Interviewer: What surface does the binder cover? The target is a nucleotidyltransferase domain protein from Pyrobaculum, possibly a single domain of it: MECREVVPGVLKLMECLKGRLGNFSALLTGSWARGESRGALSDVDVLIFAKPDPKAELCCWGLPYECDLIFVEPEKTRRLLEAGFIALLEGLWHGIWICRDEAASAVESAWRSFLAEHEVVRKGDYWVIRKRGRQPYNLAPG

The starting binder is a nanobody, numbered sequentially along its chain rather than by an antibody scheme: QVQLVESGGGLVQAGGSLRLSCAASGSLIFVIKMGWYRQAPGKQRELVAAILMYGFILYADSVKGRFTLSRDNAKNTVYLQMNSLKPEDTAVYYCNVKQFGRYWGQGTQVTVSS

The two are predicted to dock like this:
């Protein structure tokens, strides 16, 4: 598992998570990933590609920032994208890998397949998505 | 796009109980976390209890065994039952929903007198 300090102090969070999850892939998302962070006022949002562990959220407690962990089982990536899981869409569009294990390649492959089958456009505060040959639909962030 | 309405705060003697309610309305899709934070004067806001994605419920160590979080899915409402209250529980309690963005209620004051 290869990790990078893409946000100050994030490797402390990853080390706590490694103790609970073993190897995993982690993708920074949210305002930090979009370059819109205002420092300490911004949450650190992380997609974790692993089986859910409810106690992993404890790794966010005691950090100098609010953080949220969003679990996605790697094999469900495509299904969740098609169901309109905006947090996953945002993460794959703007996200920056913090840690990579073998799940990251499978997730990226599912993402490329999704983009091959859909036209995806961000329009300000919402997304317009159309499966090729079908009518578009909108997903609003937040 | 999401509105949160809190109720149930107030003044109570130590050892007493309160029940907080948070009704969520608006576009609630793929909710990641829904629950309660609190902030005492001069302190950072801290998580108290939350229902996570997939239905797991998490409590801060300081409230385990005394507070119970529950949800009425039909009403998109979460409840925080607070028993055995201590003066240290005095804070403004905020309802929070995280889906893509984060939404906060206005806060409800809980004051526990000794």
């Amino acid at each position: 598992m290869e990790c990078r300090e893409v946000v100050p102090g994030v490797l402390k969070l990853m080390e706590c998570l490694k103790g609970r999850l073993g190897n995993f892939s982690a993708l920074l998302t949210g305002s930090w990933a979009r370059g819109e962070s205002r420092g300490a006022l911004s949450d650190v949002d992380v997609l974790i590609f692993a089986k859910p562990d409810p106690k992993a959220e404890l790794c966010c407690w005691g950090l100098p920032y609010e953080c949220d962990l969003i679990f996605v089982e790697p094999e469900k990536t495509r299904r969740l994208l098609e169901a309109g899981f905006i947090a996953l869409l945002e993460g794959l569009w703007h996200g920056i890998w913090i840690c990579r294990d073998e799940a990251a390649s499978a997730v990226e492959s599912a993402w490329r397949s999704f983009l091959a089958e859909h036209e995806v456009v961000r329009k300000g505060d919402y997304w317009v998505i159309r499966k090729r040959g079908r009518q578009p639909y909108n997903l609003a962030p937040g | 796009q999401v509105q949160l309405v809190e109720s149930g705060g107030g003044l109570v003697q130590a050892g007493g109980s309160l029940r907080l309610s948070c009704a969520a309305s608006g576009s609630l899709i793929f909710v990641i976390k829904m629950g309660w934070y609190r902030q005492a004067p001069g302190k950072q806001r801290e998580l108290v209890a939350a229902i996570l994605m997939y239905g797991f419920i998490l409590y801060a160590d300081s409230v385990k065994g005394r507070f119970t979080l529950s949800r009425d899915n039909a009403k998109n409402t979460v409840y925080l039952q607070m028993n055995s209250l201590k003066p240290e529980d005095t804070a403004v309690y905020y309802c929070n929903v995280k889906q893509f963005g984060r939404y906060w209620g206005q806060g409800t004051q809980v004051t526990v007198s000794s």

Designer: It covers an acidic patch of the target, formed by D43, D45, E57, E66 and D68, and the largely nonpolar surfaces around it. These include P52 and P54, the strand carrying I70 and F71, the stretch from A83 to I86, and the tail ending in P141 and G142. All the structures and changes in binding here are predictions, not measurements.

Interviewer: Each trial is compared with the template, the best design so far. What does I29T/I32W/F56P/K98R do to the starting design?

Designer: It ranks far lower. In the template, I29 has no steady partner, I32 touches target I70, F56 rests on target P54, and K98 forms salt bridges with target D43, D45 and D68. The variant cannot be placed reliably on the target. A bulky tryptophan or a loop-stiffening proline could be responsible, but the mutations cannot be separated.

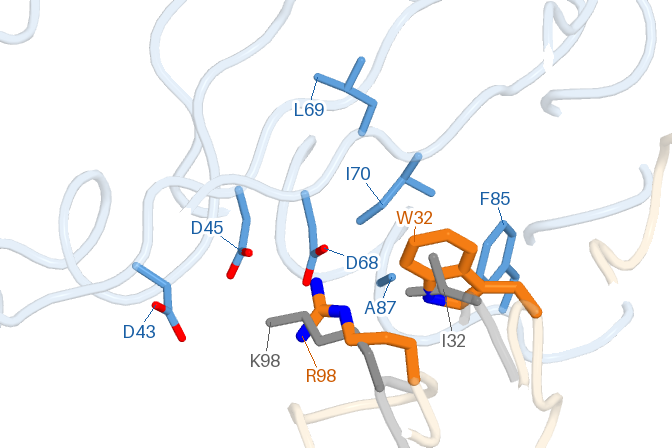
I32W and K98R near target D43, D45, D68 and I70, with old side chains gray, new ones orange and target residues blue. Each close-up shows one of several predicted models, with close polar atoms joined by dashes; some don't hold up in repeat predictions, and the text doesn't count them.

Interviewer: What about F30L alone, in CDR1?

Designer: This also ranks far lower. The binder's F30 lies against target A83, G84 and F85, and with leucine no dependable binding position emerges. That suggests the patch needs more than just a hydrophobic side chain, perhaps a broad, flat ring.

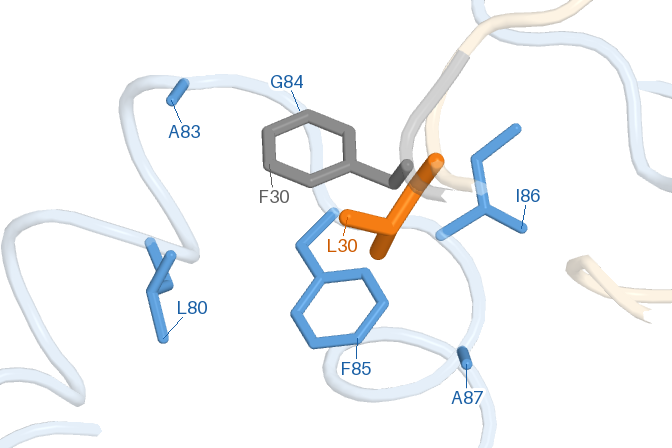
F30L, laid onto the earlier design's pose, near target A83, G84 and F85.

Interviewer: And Y54D, in CDR2?

Designer: The variant ranks far below the template. The binder's Y54 touches target P52 and hydrogen-bonds to the backbone of target F71. Aspartate is short and charged, so it probably cannot serve either role, though the complex is too uncertain to show its contacts.

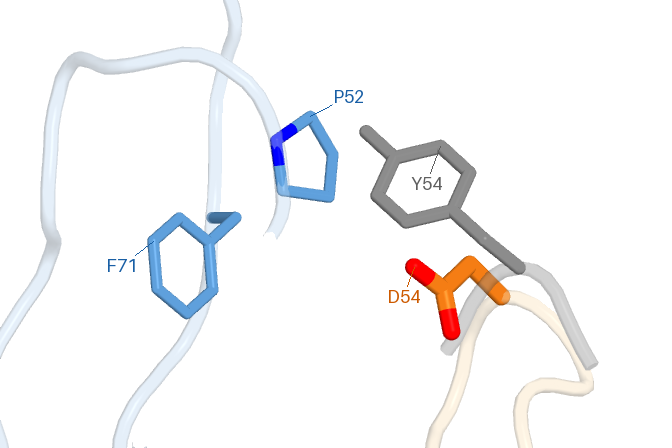
Y54D beside target P52 and F71.

Interviewer: How does I29R fare?

Designer: It ranks higher and becomes the template. Where isoleucine had no steady contact, this CDR1 arginine hydrogen-bonds to the backbone of target A83. Its length and hydrogen-bond donors suit an exposed carbonyl, which may explain the gain. The binder's F100 also picks up a contact with target G30.

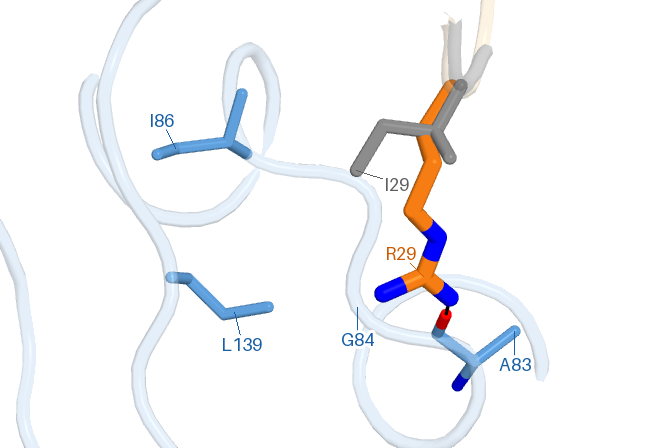
I29R near target A83, G84 and I86.

Interviewer: With R29 in place, what happens with F56V?

Designer: That ranks lower. Both residues touch target P54 from CDR2, so the partner is unchanged. Aromatic rings sit well against proline, and the smaller valine plausibly covers it less effectively.

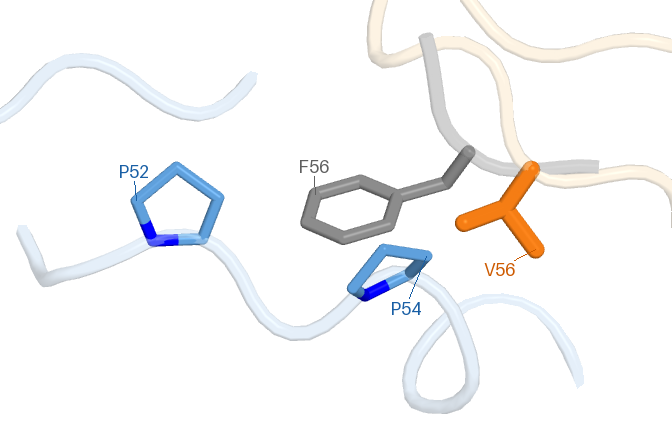
F56V near target P52 and P54.

Interviewer: And F56W at the same position?

Designer: It ranks about level, so F56 stays. Tryptophan keeps the contact with target P54, while the binder's Y54 stops leaning on target F71. An aromatic ring seems useful here, with no evident reward for a larger one.

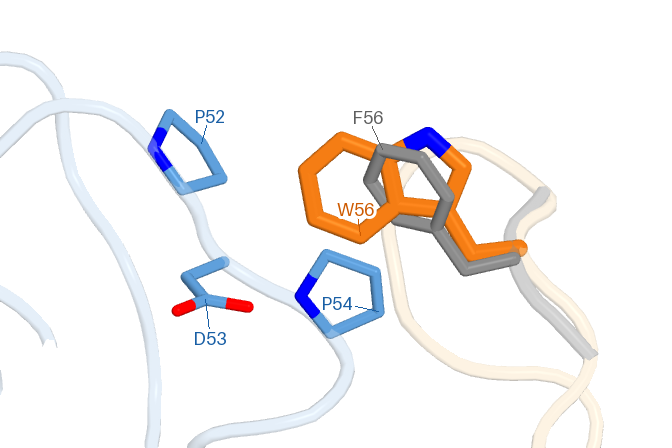
F56W near target P52, D53 and P54.

Interviewer: What does F100A do, in CDR3?

Designer: It ranks higher and is carried forward. Phenylalanine reached target T29, G30, A87, E90 and P141. Alanine touches target I86 and P141, and its backbone hydrogen-bonds to that of P141. Removing the ring may let the loop settle against the target's tail, so a wider spread of contacts need not mean better predicted binding.

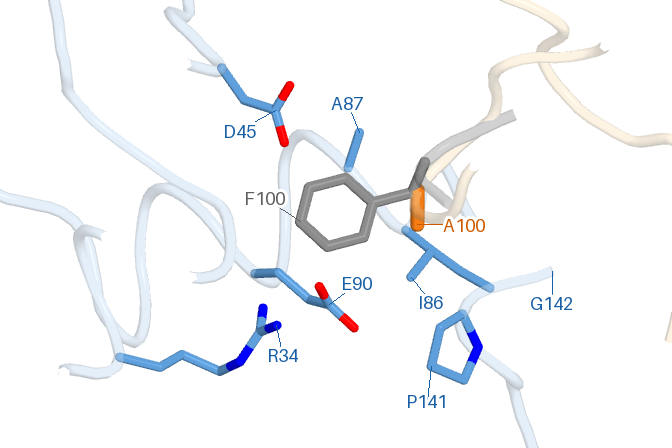
F100A among target I86, A87, E90 and P141.

Interviewer: How about its neighbor, with Q99K?

Designer: The ranking is essentially unchanged, and Q99 remains. Glutamine only grazes target P141 and G142, while lysine rests against G142. The new charge finds no salt bridge, which may be why it adds little.

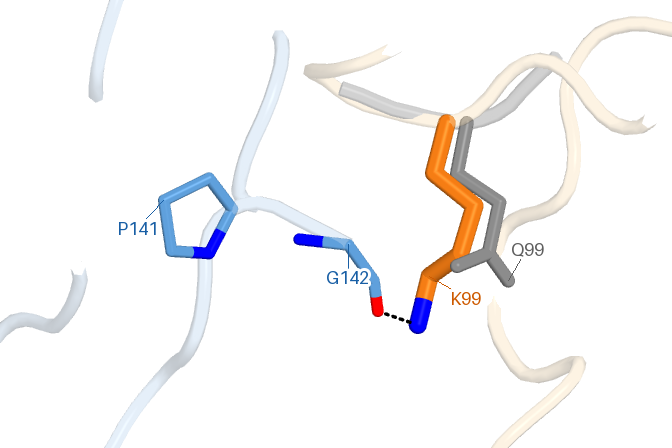
Q99K beside target P141 and G142.

Interviewer: What comes of F30H?

Designer: It ranks lower. Histidine keeps the contact with target F85 but loses those with A83 and G84. Although it is a flat ring, it is smaller and more polar than phenylalanine and appears to cover this patch less well.

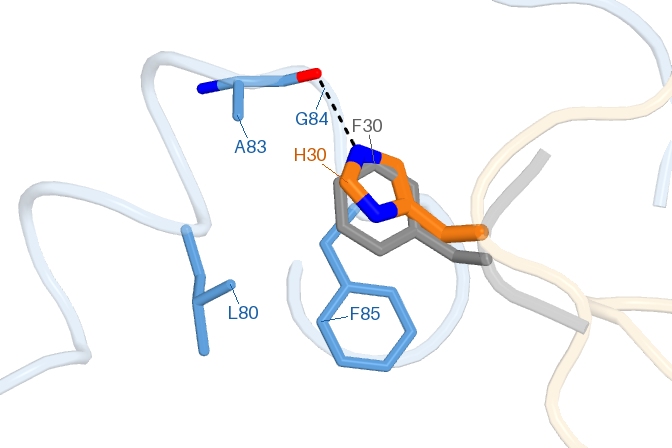
F30H near target A83, G84 and F85.

Interviewer: And K33N, also in CDR1?

Designer: Asparagine ranks below lysine. The binder's K33 forms salt bridges with target E57 and D68, whereas N33 only hydrogen-bonds to D68. A short, neutral amide seems a poor substitute for a positive charge that reaches both acids.

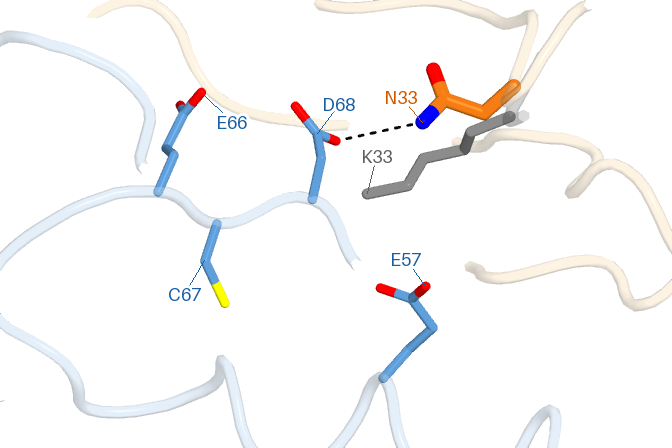
K33N near target E57 and D68.

Interviewer: What happens with R29K/K33Y/Y54L/L58K?

Designer: Together they rank far lower. K29 merely brushes target A83, without the hydrogen bond, and Y33 gives up the salt bridges for a glancing contact with target D68. L54 touches target P52, P54 and F71 but lacks tyrosine's bond to the F71 backbone. K58 keeps target W61 and loses E57. Contacts also shift at the binder's F56, K98 and A100. The lost polar interactions are plausible causes, but no single mutation can be blamed.

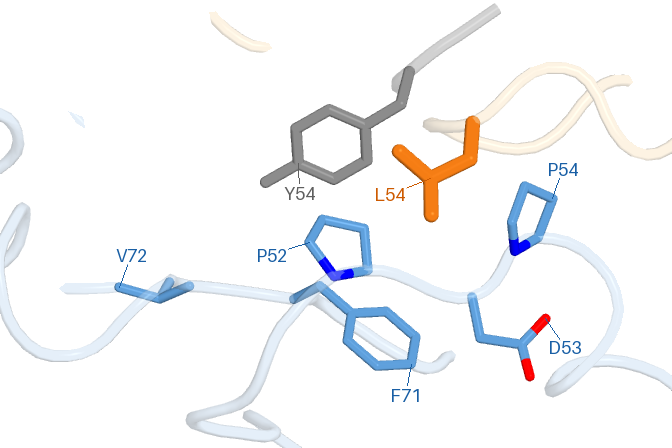
Y54L near target P52, P54 and F71.

Interviewer: And M53Q/F56Y/G101Q/Y103Q?

Designer: This combination ranks higher, and all its mutations enter the template. In CDR2, Q53 trades methionine's contact with target F85 for a hydrogen bond to the F71 backbone, while the binder's I32 now touches F85. Y56 rests on target P54 and K55, as phenylalanine did. In CDR3, Q101 keeps glycine's backbone bond to target P141 and also nestles against it. Q103, like tyrosine, touches target G142 and bonds to its backbone. The new contacts may help, but the credit belongs to the set.

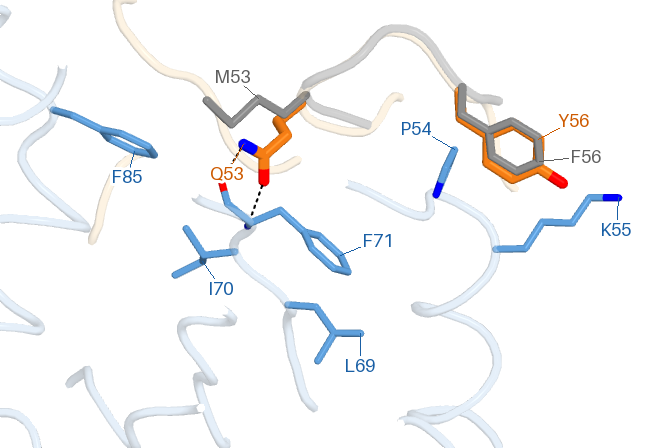
M53Q and F56Y near target P54, K55, F71 and F85.

Interviewer: How does F30L behave in this template?

Designer: Once again it ranks far lower. Leucine holds target F85 but lets go of A83 and G84. Farther away, the binder's Y37, L52 and Y56 lose their packing against target E66, E57 and K55, respectively. The ring at position 30 may therefore help seat the whole nanobody.

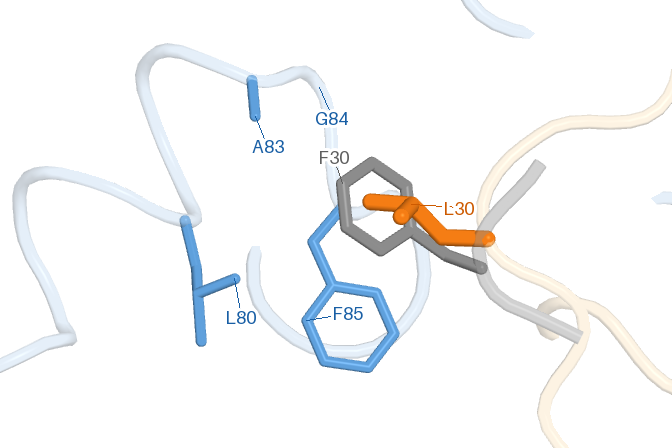
F30L near target L80, A83, G84 and F85.

Interviewer: What about R29K/F30Y/L58F/Q101Y?

Designer: The set ranks lower. K29 loses the bond to target A83, Y30 keeps phenylalanine's partners, and F58 touches target W61 instead of E57. Y101 retains the bond to target P141, reaches R34 and G142, and hydrogen-bonds to R122. Losing the arginine's bond could outweigh those additions, but this trial does not isolate it.

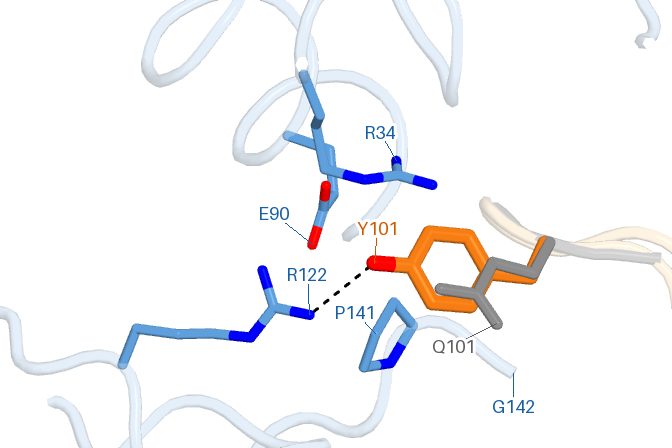
Q101Y near target R34, R122, P141 and G142.

Interviewer: What does G55D do, in CDR2?

Designer: It ranks higher and joins the template. Neither glycine nor aspartate has a steady target contact, so direct interactions do not explain the result. The binder's Q53 now leans on target F71, and the binder's L58 meets the target's L58. A subtle change in loop shape is one possibility.

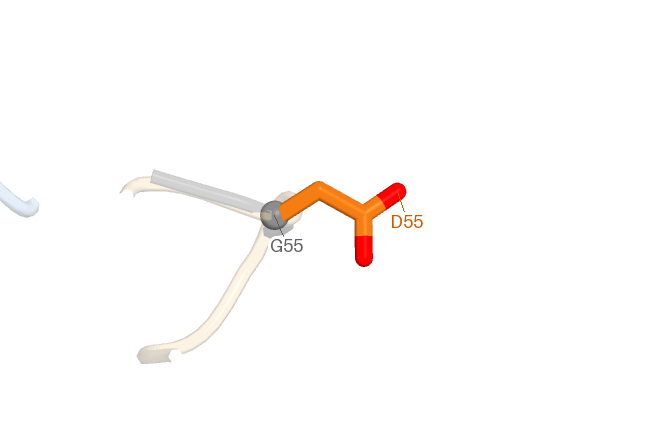
G55D, with no target residue close enough to be drawn.

Interviewer: And Y54H, next to it?

Designer: That ranks lower, so tyrosine stays. Y54 spans target P52 and P54, while histidine reaches only P52. The binder's L52, Q53 and L58 also lose their packing against target P54, F71 and L58, respectively. The larger ring appears to support the fit of CDR2 as a whole.

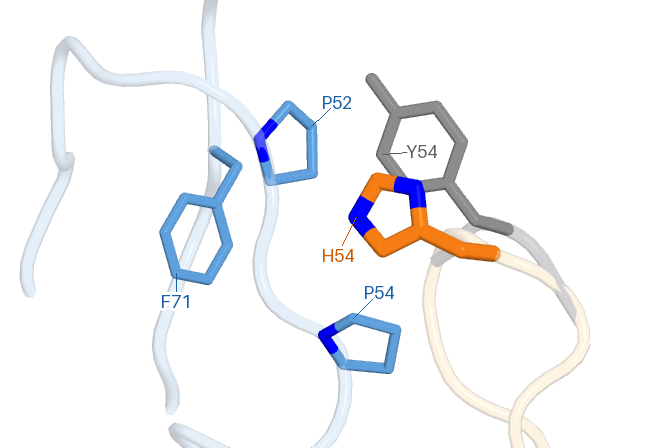
Y54H near target P52, P54 and F71.

Interviewer: Which design comes out best overall?

Designer: The one carrying I29R/M53Q/G55D/F56Y/F100A/G101Q/Y103Q. It ranks far higher than the start, and its interface is predicted with confidence. Its sequence is: QVQLVESGGGLVQAGGSLRLSCAASGSLRFVIKMGWYRQAPGKQRELVAAILQYDYILYADSVKGRFTLSRDNAKNTVYLQMNSLKPEDTAVYYCNVKQAQRQWGQGTQVTVSS

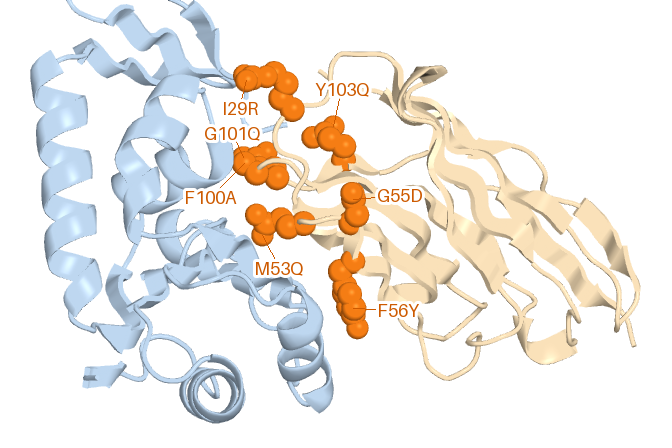
The whole final complex, with the target pale blue, the binder pale orange and side chains that differ from the start as orange spheres.

Interviewer: What does this target want from a binder?

Designer: The predictions favor positive charges facing its acidic patch. The binder's K33 pairs with target E57 and D68, K98 with D45 and D68, and R102 with D43, E66 and D68, though only K33 is tested on its own.

Around those charges, they favor aromatic rings: the binder's F30 against target L80 and A83 to F85, Y54 across target P52 and P54, and an aromatic residue at 56 against P54. Hydrogen bonds to the target's backbone complete the interface, from R29 to A83, Q53 to F71, A100 and Q101 to P141, and Q103 to G142. Alanine is preferred to phenylalanine at binder position 100, and aspartate to glycine at 55, the latter for unclear reasons.

The predictions argue against leucine or histidine at binder position 30, aspartate or histidine at 54, valine at 56, and trading the charge at 33 for asparagine.